# Interface variants of a minibinder against a bacterial pyrophosphokinase

The starting design is an 81-residue minibinder modelled against 2-amino-4-hydroxy-6-hydroxymethyldihydropteridine pyrophosphokinase from Gammaproteobacteria. All structures and binding effects described here are computational predictions, not measurements.

Target sequence: MPEAFIGLGSNLCGESEGVYKDPKMQIQQAIKKIGGHSKINILAVSSLYQTGAIGPGDQPDYVNAAVKIETSLGAQGLLEALQLIENQQGRIRVERWGARTLDLDILVYDQLIENTQHLTLPHPRAHERAFVLAPLMDLKPDLVIPDHGKVIDLLANCSMQGIVRLNN

Starting binder sequence: MEEEFEKAAEFFKDEKKEEEGVNIGIKLAEKYGENEETAKEALRIAEKVGSRIKNEKLKAKLLTNAVFFYAKAREKRKRQQ

The predicted pose of the binder on its target:
């Protein structure tokens, strides 16, 4: 059964009162929905990471996490399942602020390399983003991102400035 | 350095003591993490001894912290150039 790594991100932008959940709750709800899919089993959940927790309060901070799953879905089917979850959680929010409250990405799907108009695998930027690589370290430090190398080596070359691991 | 990490790794032989050994290993990685060269060596050794950890969450905890200390040391050196 294919294994995949899903990146989750949510920013703190959400000043519409009473309608929105904080980013940690958004990520936790998304994980529950992913694991509730009949063709998806969650194998591991990372710690949460907050980007910009020390910086100025003018811009929304992101909370990031990753999950390791196994699935009988193909990569395109998995993408479609994740997009439905994004729509359920993100489409209710006010988008006038230019922010999405939930992003779900396929970071790695087995060792598949795919480059279509609709799907790029591995994720085209994961290998250079500490806020993606740090959660992946929690799941599998020796994970190879195809064409880029091991997560532990990739993270060692990133700036960790402004990234805070949130207490589990 | 390596003997200190191996001494911490003796705790990995007992499942009930793995976390204690990991916490010692993290402190060792921090101790050696102020200089890029020693932090890089500490990361290498942490990977070596960490392969003996059976609890995957504890293994990830050790390695994530060791990488964190190395990355900080590398950023400090770059700014000094």
């Amino acid at each position: 059964m294919p294994e995949a790594f899903i990146g989750l991100g949510s920013n703190l932008c959400g000043e519409s009162e009473g309608v929105y959940k904080d980013p940690k709750m958004q990520i936790q709800q998304a994980i529950k929905k992913i694991g509730g899919h009949s063709k998806i089993n969650i194998l591991a959940v990372s710690s949460l990471y907050q980007t910009g927790a020390i910086g100025p309060g003018d811009q929304p901070d992101y909370v990031n996490a990753a999950v390791k799953i196994e699935t009988s879905l193909g990569a395109q089917g998995l993408l479609e399942a994740l997009q439905l979850i994004e729509n359920q959680q993100g489409r209710i929010r006010v988008e006038r602020w230019g922010a999405r409250t939930l992003d779900l990405d396929i970071l790695v799907y087995d060792q598949l390399i795919e480059n279509t108009q609709h799907l790029t695998l591995p994720h085209p930027r994961a290998h250079e983003r500490a806020f993606v690589l740090a959660p992946l370290m929690d799941l599998k430090p020796d994970l190879v991102i195809p064409d880029h190398g091991k997560v532990i080596d990739l993270l060692a070359n990133c700036s960790m400035q402004g990234i805070v691991r949130l207490n589990n | 350095m390596e003997e200190e990490f191996e001494k911490a790794a003796e705790f990995f032989k007992d499942e009930k003591k793995e976390e204690e050994g990991v916490n010692i290993g993290i402190k060792l990685a921090e101790k050696y993490g102020e200089n890029e060269e020693t932090a890089k060596e500490a990361l290498r050794i942490a990977e070596k001894v960490g392969s003996r950890i059976k609890n995957e969450k504890l293994k990830a905890k050790l390695l994530t912290n060791a990488v964190f200390f190395y990355a900080k040391a590398r950023e400090k050196r770059k700014r000094q150039q």

The binder sits on the target mainly through helix 4. At one end, its Ala60 and Leu63 rest against target Pro141. In the middle, binder Val67 meets target Met137, Ile152 and Leu155, while binder Phe68 and Tyr70 reach target Met160 and Ala156, respectively. At the far end, binder Arg74 hydrogen-bonds to target Asn157, and binder Glu75 lies against target Ser159. Helix 3 adds Glu47, beside target Ile152.

All mutations are in the binder. Each variant is built on and compared with the reference, the best design up to that point.

## The middle of helix 4

The Ala71→Ile variant is predicted to be a large improvement on the starting design. Alanine only grazes target Met160, whereas isoleucine rests against both Met160 and Leu155. The larger aliphatic side chain probably fills hydrophobic space that a methyl group leaves open, although binder Val67 loses its contacts in this model. The variant becomes the reference.

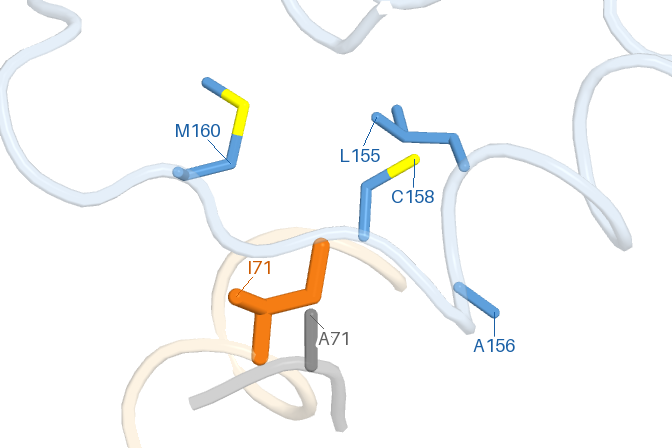
Ala71→Ile, with the old side chain in gray, the new one in orange, and target Leu155, Ala156, Cys158 and Met160 in blue. Throughout, dashed lines are the polar contacts of just the one model drawn; a bond that most other predictions lack is treated as absent in the text.

Computation gives tighter binding for Thr64→Trp. Threonine scarcely reaches target Tyr49, Met137, Asp138 and Arg165. Tryptophan lies against Tyr49, Met137 and Arg165 and hydrogen-bonds to Tyr49, suggesting that a broad ring with a polar NH suits this mixed surface. Binder Phe68 gives up its packing with target Met160. The mutation is carried forward.

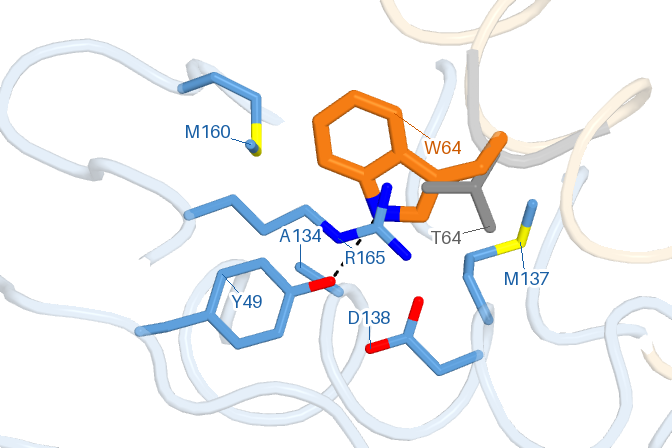
Thr64→Trp among target residues including Tyr49, Met137 and Arg165.

## Along helix 4 and across to helix 3

In the modelled complex, Trp64→Asp with Glu75→Arg is a strongly affinity-reducing change. The binder cannot be placed reliably, so its new contacts are unknown. Aspartate removes the ring and could bring negative charge near target Asp138, but this pair does not separate the effects of its mutations.

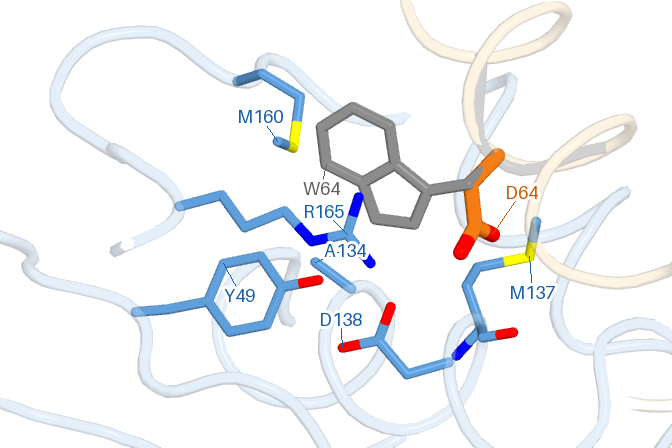
Trp64→Asp laid onto the reference pose, near target Tyr49, Met137, Asp138 and Arg165.

For Glu75→Arg alone, predicted affinity is greatly decreased relative to the reference. Glutamate lies against target Ser159, whereas arginine only brushes target Gln161. Binder Trp64 gains contacts with target Ala134, Asp138 and Leu155, which do not compensate. Arginine's length or opposite charge may fit this loop poorly, and could account for much of the preceding result.

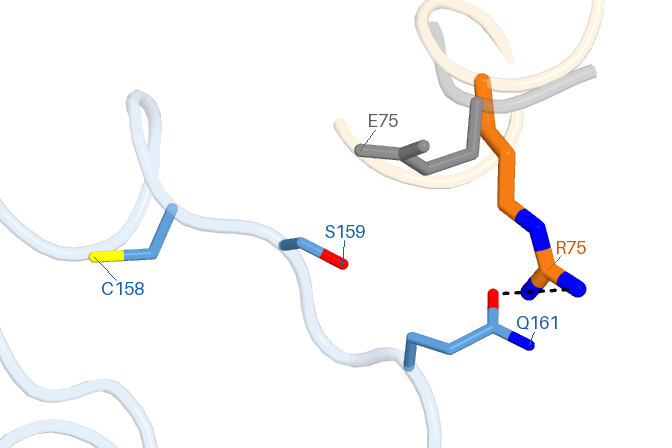
Glu75→Arg beside target Cys158, Ser159 and Gln161.

With Val67→Ala, the binder is expected to rank far below the reference. In the current reference, valine nestles against target Ile152, Leu155 and Ala156, while alanine makes only glancing contact with target Met137 and Ile152. Binder Glu47 also trades target Ile152 for a salt bridge with target Lys150. The smaller side chain probably leaves the hydrophobic center underfilled.

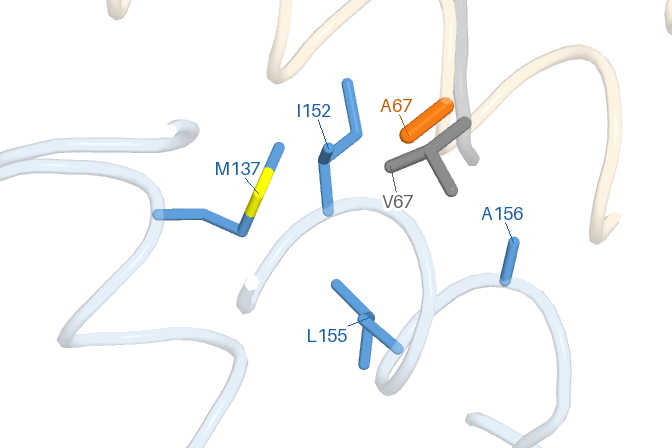
Val67→Ala opposite target Met137, Ile152, Leu155 and Ala156.

In simulations of the complex, the Leu43→Glu variant is predicted to bind far less favorably than the reference. Both side chains reach target Ile152 from helix 3, but glutamate brings its negative charge close to target Asp153. Repulsion and the loss of a nonpolar partner for Ile152 plausibly outweigh a salt bridge gained between binder Glu47 and target Lys150.

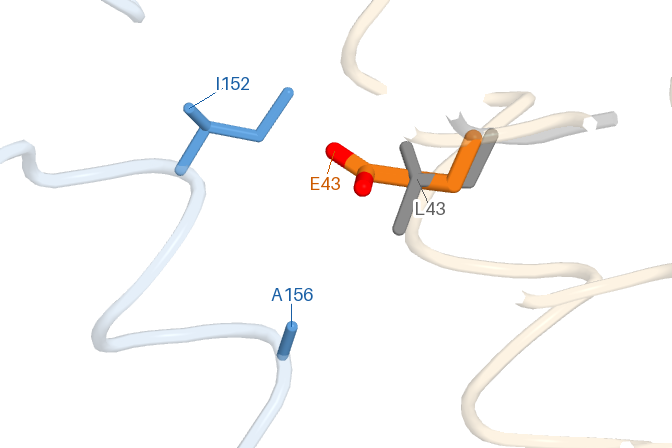
Leu43→Glu next to target Ile152 and Ala156.

## The hydrophobic face

Trp64→Ile with Ile71→Phe is predicted to be a large regression from the reference. No dependable bound arrangement emerges. Isoleucine cannot supply the hydrogen bond to target Tyr49, and phenylalanine may be too bulky beside target Leu155, Ala156 and Met160, but neither effect is isolated.

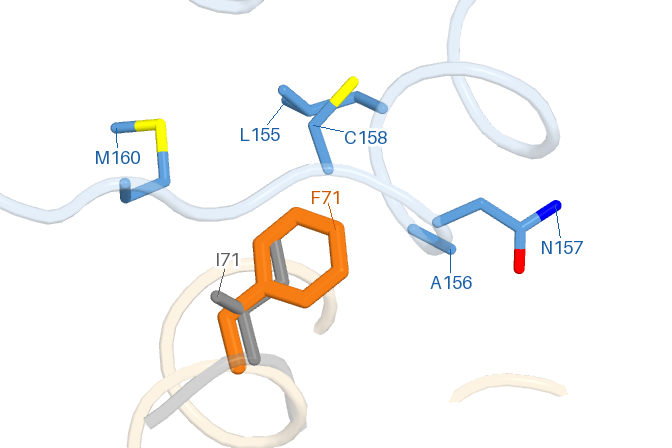
Ile71→Phe laid onto the reference pose, near target Leu155, Ala156 and Met160.

Much weaker binding is computed for Leu43→Val with Leu63→Val. In the reference, both leucines touch target Ile152, and Leu63 also meets target Pro141. Valine is hydrophobic but shorter, so lost reach is a possible cause. The variant's placement is uncertain, and the loss cannot be assigned to either position.

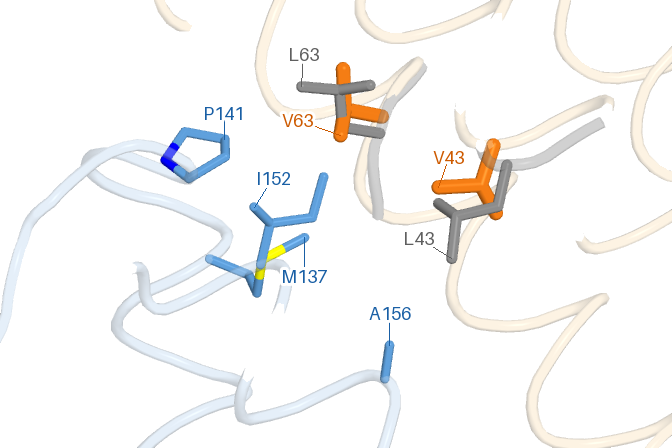
Leu63→Val and Leu43→Val with target Met137, Pro141, Ile152 and Ala156.

The reversion Ile71→Ala is, in the modelled complex, a strongly affinity-reducing change. Isoleucine spans target Leu155, Ala156 and Met160, of which alanine retains only Met160. Binder Val67 also loses target Ala156, while binder Trp64 picks up Met160. Filling this space therefore appears to matter even with tryptophan present.

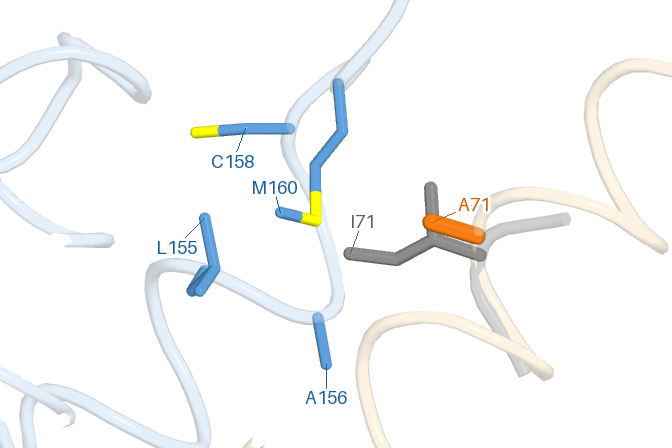
Ile71→Ala beside target Leu155, Ala156, Cys158 and Met160.

For Trp64→Lys with Tyr70→Met, predicted affinity falls far below that of the reference. The pair removes the aromatic rings that meet target Tyr49, Met137 and Arg165 at one site and target Ala156 at the other, and the model settles on no reliable complex. Lysine might also be repelled by Arg165, although either mutation could be responsible.

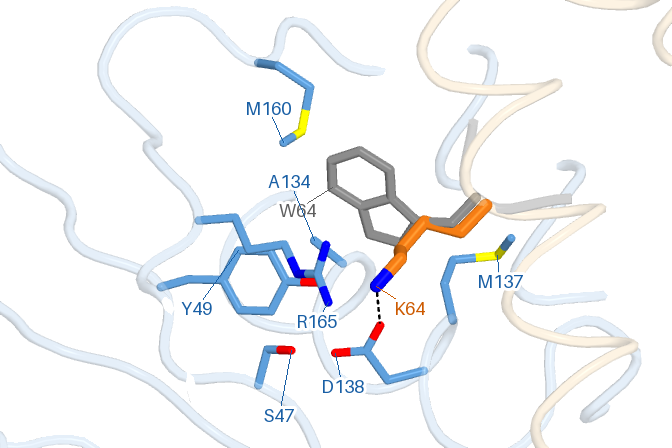
Trp64→Lys among target residues including Tyr49, Met137, Asp138 and Arg165.

With Trp64→Ser, the binder is expected to rank below the reference. Serine loses the hydrogen bond to target Tyr49 and only skims target Met137, Asp138 and Arg165, while binder Phe68 regains target Met160. This resembles the starting threonine and suggests that a small hydroxyl side chain cannot span the site.

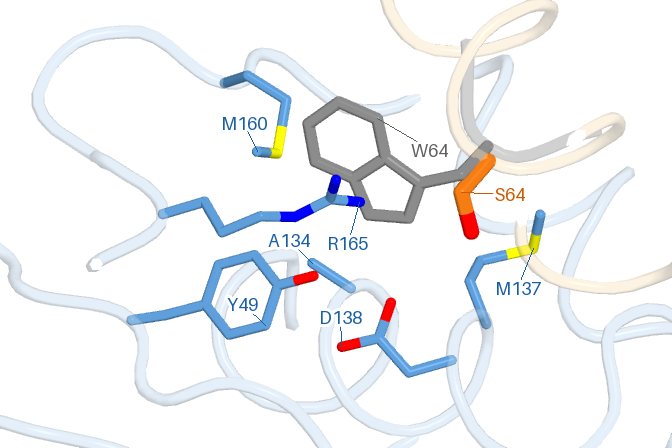
Trp64→Ser near target Tyr49, Met137, Asp138 and Arg165.

## The ends and flanks of the helix 4 surface

The Ala60→Leu variant is predicted to bind less favorably than the reference. Leucine touches the same target residues as alanine, Asp138 and Pro141, but contacts shift elsewhere. Binder Trp64 leaves target Tyr49 for Ala134, Asp138 and Leu155, and binder Ile71 loses target Met160. The extra bulk may alter how the helix seats.

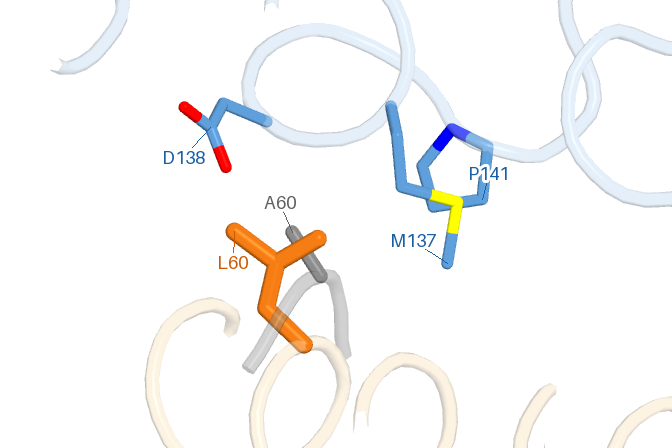
Ala60→Leu against target Met137, Asp138 and Pro141.

Ile71→Tyr with Arg74→Ile is predicted to be a large step down from the reference, and its bound geometry is unresolved. In the reference, Arg74 lies along target Asn157 and hydrogen-bonds to the backbone of target Ala156 and Cys158. An isoleucine side chain cannot form such bonds, and tyrosine may crowd the space beside target Leu155 and Met160. Their separate costs are unknown.

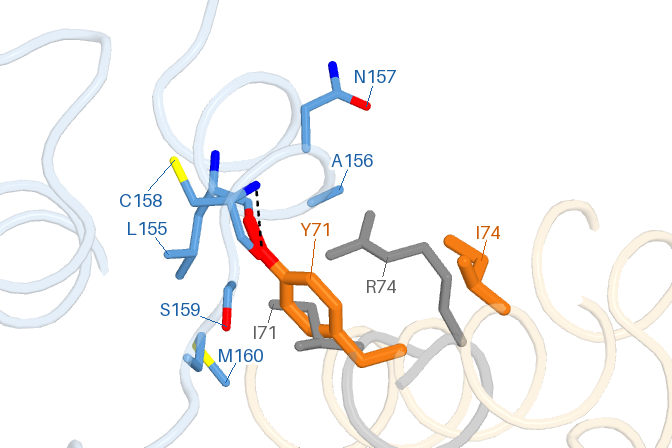
Ile71→Tyr and Arg74→Ile along the target segment from Leu155 to Met160.

Computation gives much weaker binding for Ala60→Asp. No trustworthy pose is available to explain this directly. Because alanine sits against target Asp138 and Pro141, a reasonable inference is that aspartate forces like charges together in a confined space.

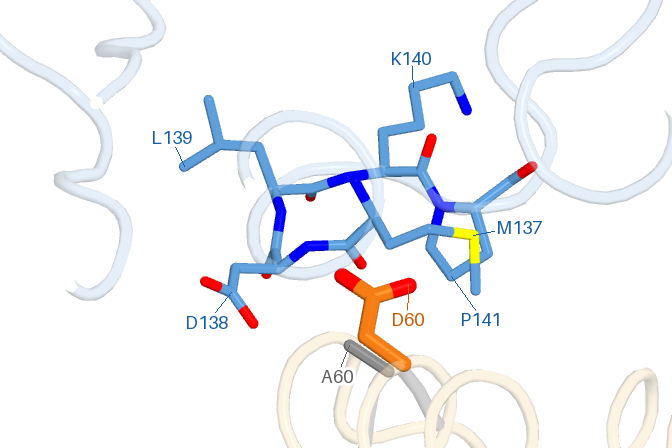
Ala60→Asp laid onto the reference pose, beside the target segment from Met137 to Pro141.

In the modelled complex, Lys59→Trp with Lys61→Glu is an affinity-enhancing change. Lys59 hardly reaches target Asp142, whereas tryptophan rests on both Pro141 and Asp142. Lys61 has no persistent target partner, whereas glutamate forms a salt bridge with target Arg165. Added packing and complementary charge may each help, but their shares are not separated. Both mutations enter the reference.

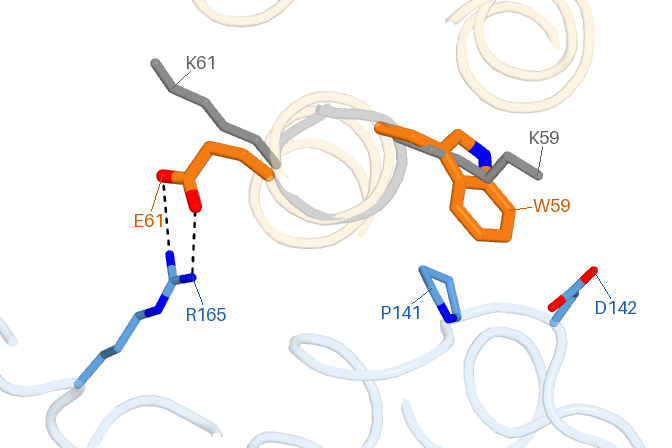
Lys59→Trp and Lys61→Glu with target Pro141, Asp142 and Arg165.

For Phe68→Tyr, predicted affinity roughly matches that of the reference. Either ring makes only marginal contact with target Met160, so the added hydroxyl seems to have little to engage or disturb. Phe68 is retained.

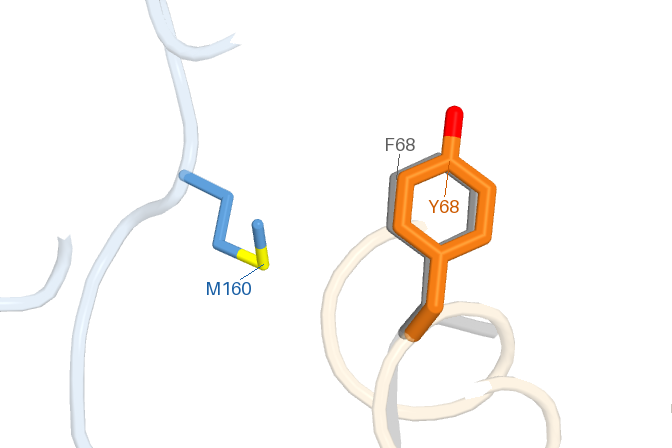
Phe68→Tyr near target Met160.

## The complete interface

The best design of the series carries Lys59→Trp, Lys61→Glu, Thr64→Trp and Ala71→Ile. It is predicted to bind far better than the start, with a confidently modelled interface.

Final binder sequence: MEEEFEKAAEFFKDEKKEEEGVNIGIKLAEKYGENEETAKEALRIAEKVGSRIKNEKLWAELLWNAVFFYIKAREKRKRQQ

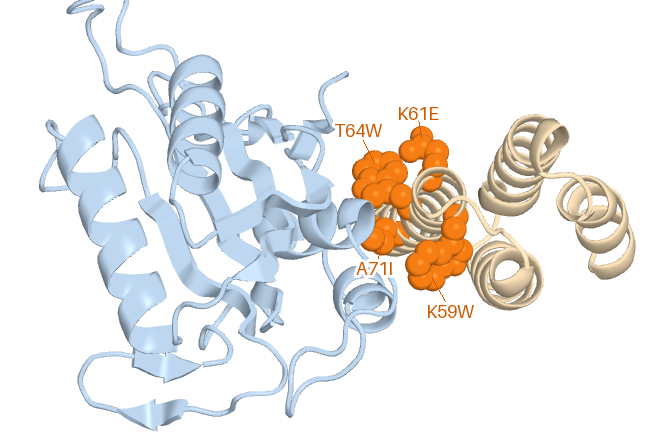
The final complex, with the target in pale blue, the binder in pale orange and the side chains that differ from the start as orange spheres.

The predictions favor a helix that covers target Met137, Leu155, Ala156 and Met160 with well-fitted hydrophobic side chains: valine at binder position 67, isoleucine at 71, and tryptophan at 64, which also hydrogen-bonds to target Tyr49. They prefer a small alanine at 60 and glutamate at 75, which in the final model hydrogen-bonds to target Ser159 and the Met160 backbone. Leucine suits position 43, beside target Ile152. Support for binder Trp59 over target Pro141, for Glu61 opposite target Arg165, and for keeping binder Leu63, Tyr70 and Arg74 comes only from paired mutations and modelled contacts.

The predictions disfavor small side chains at binder positions 64, 67 and 71, extra bulk at 60, arginine at 75, and acidic residues at 43 or 60, near target Asp153 and Asp138. Aromatic residues at 71 also warrant caution, although they appear only alongside other mutations.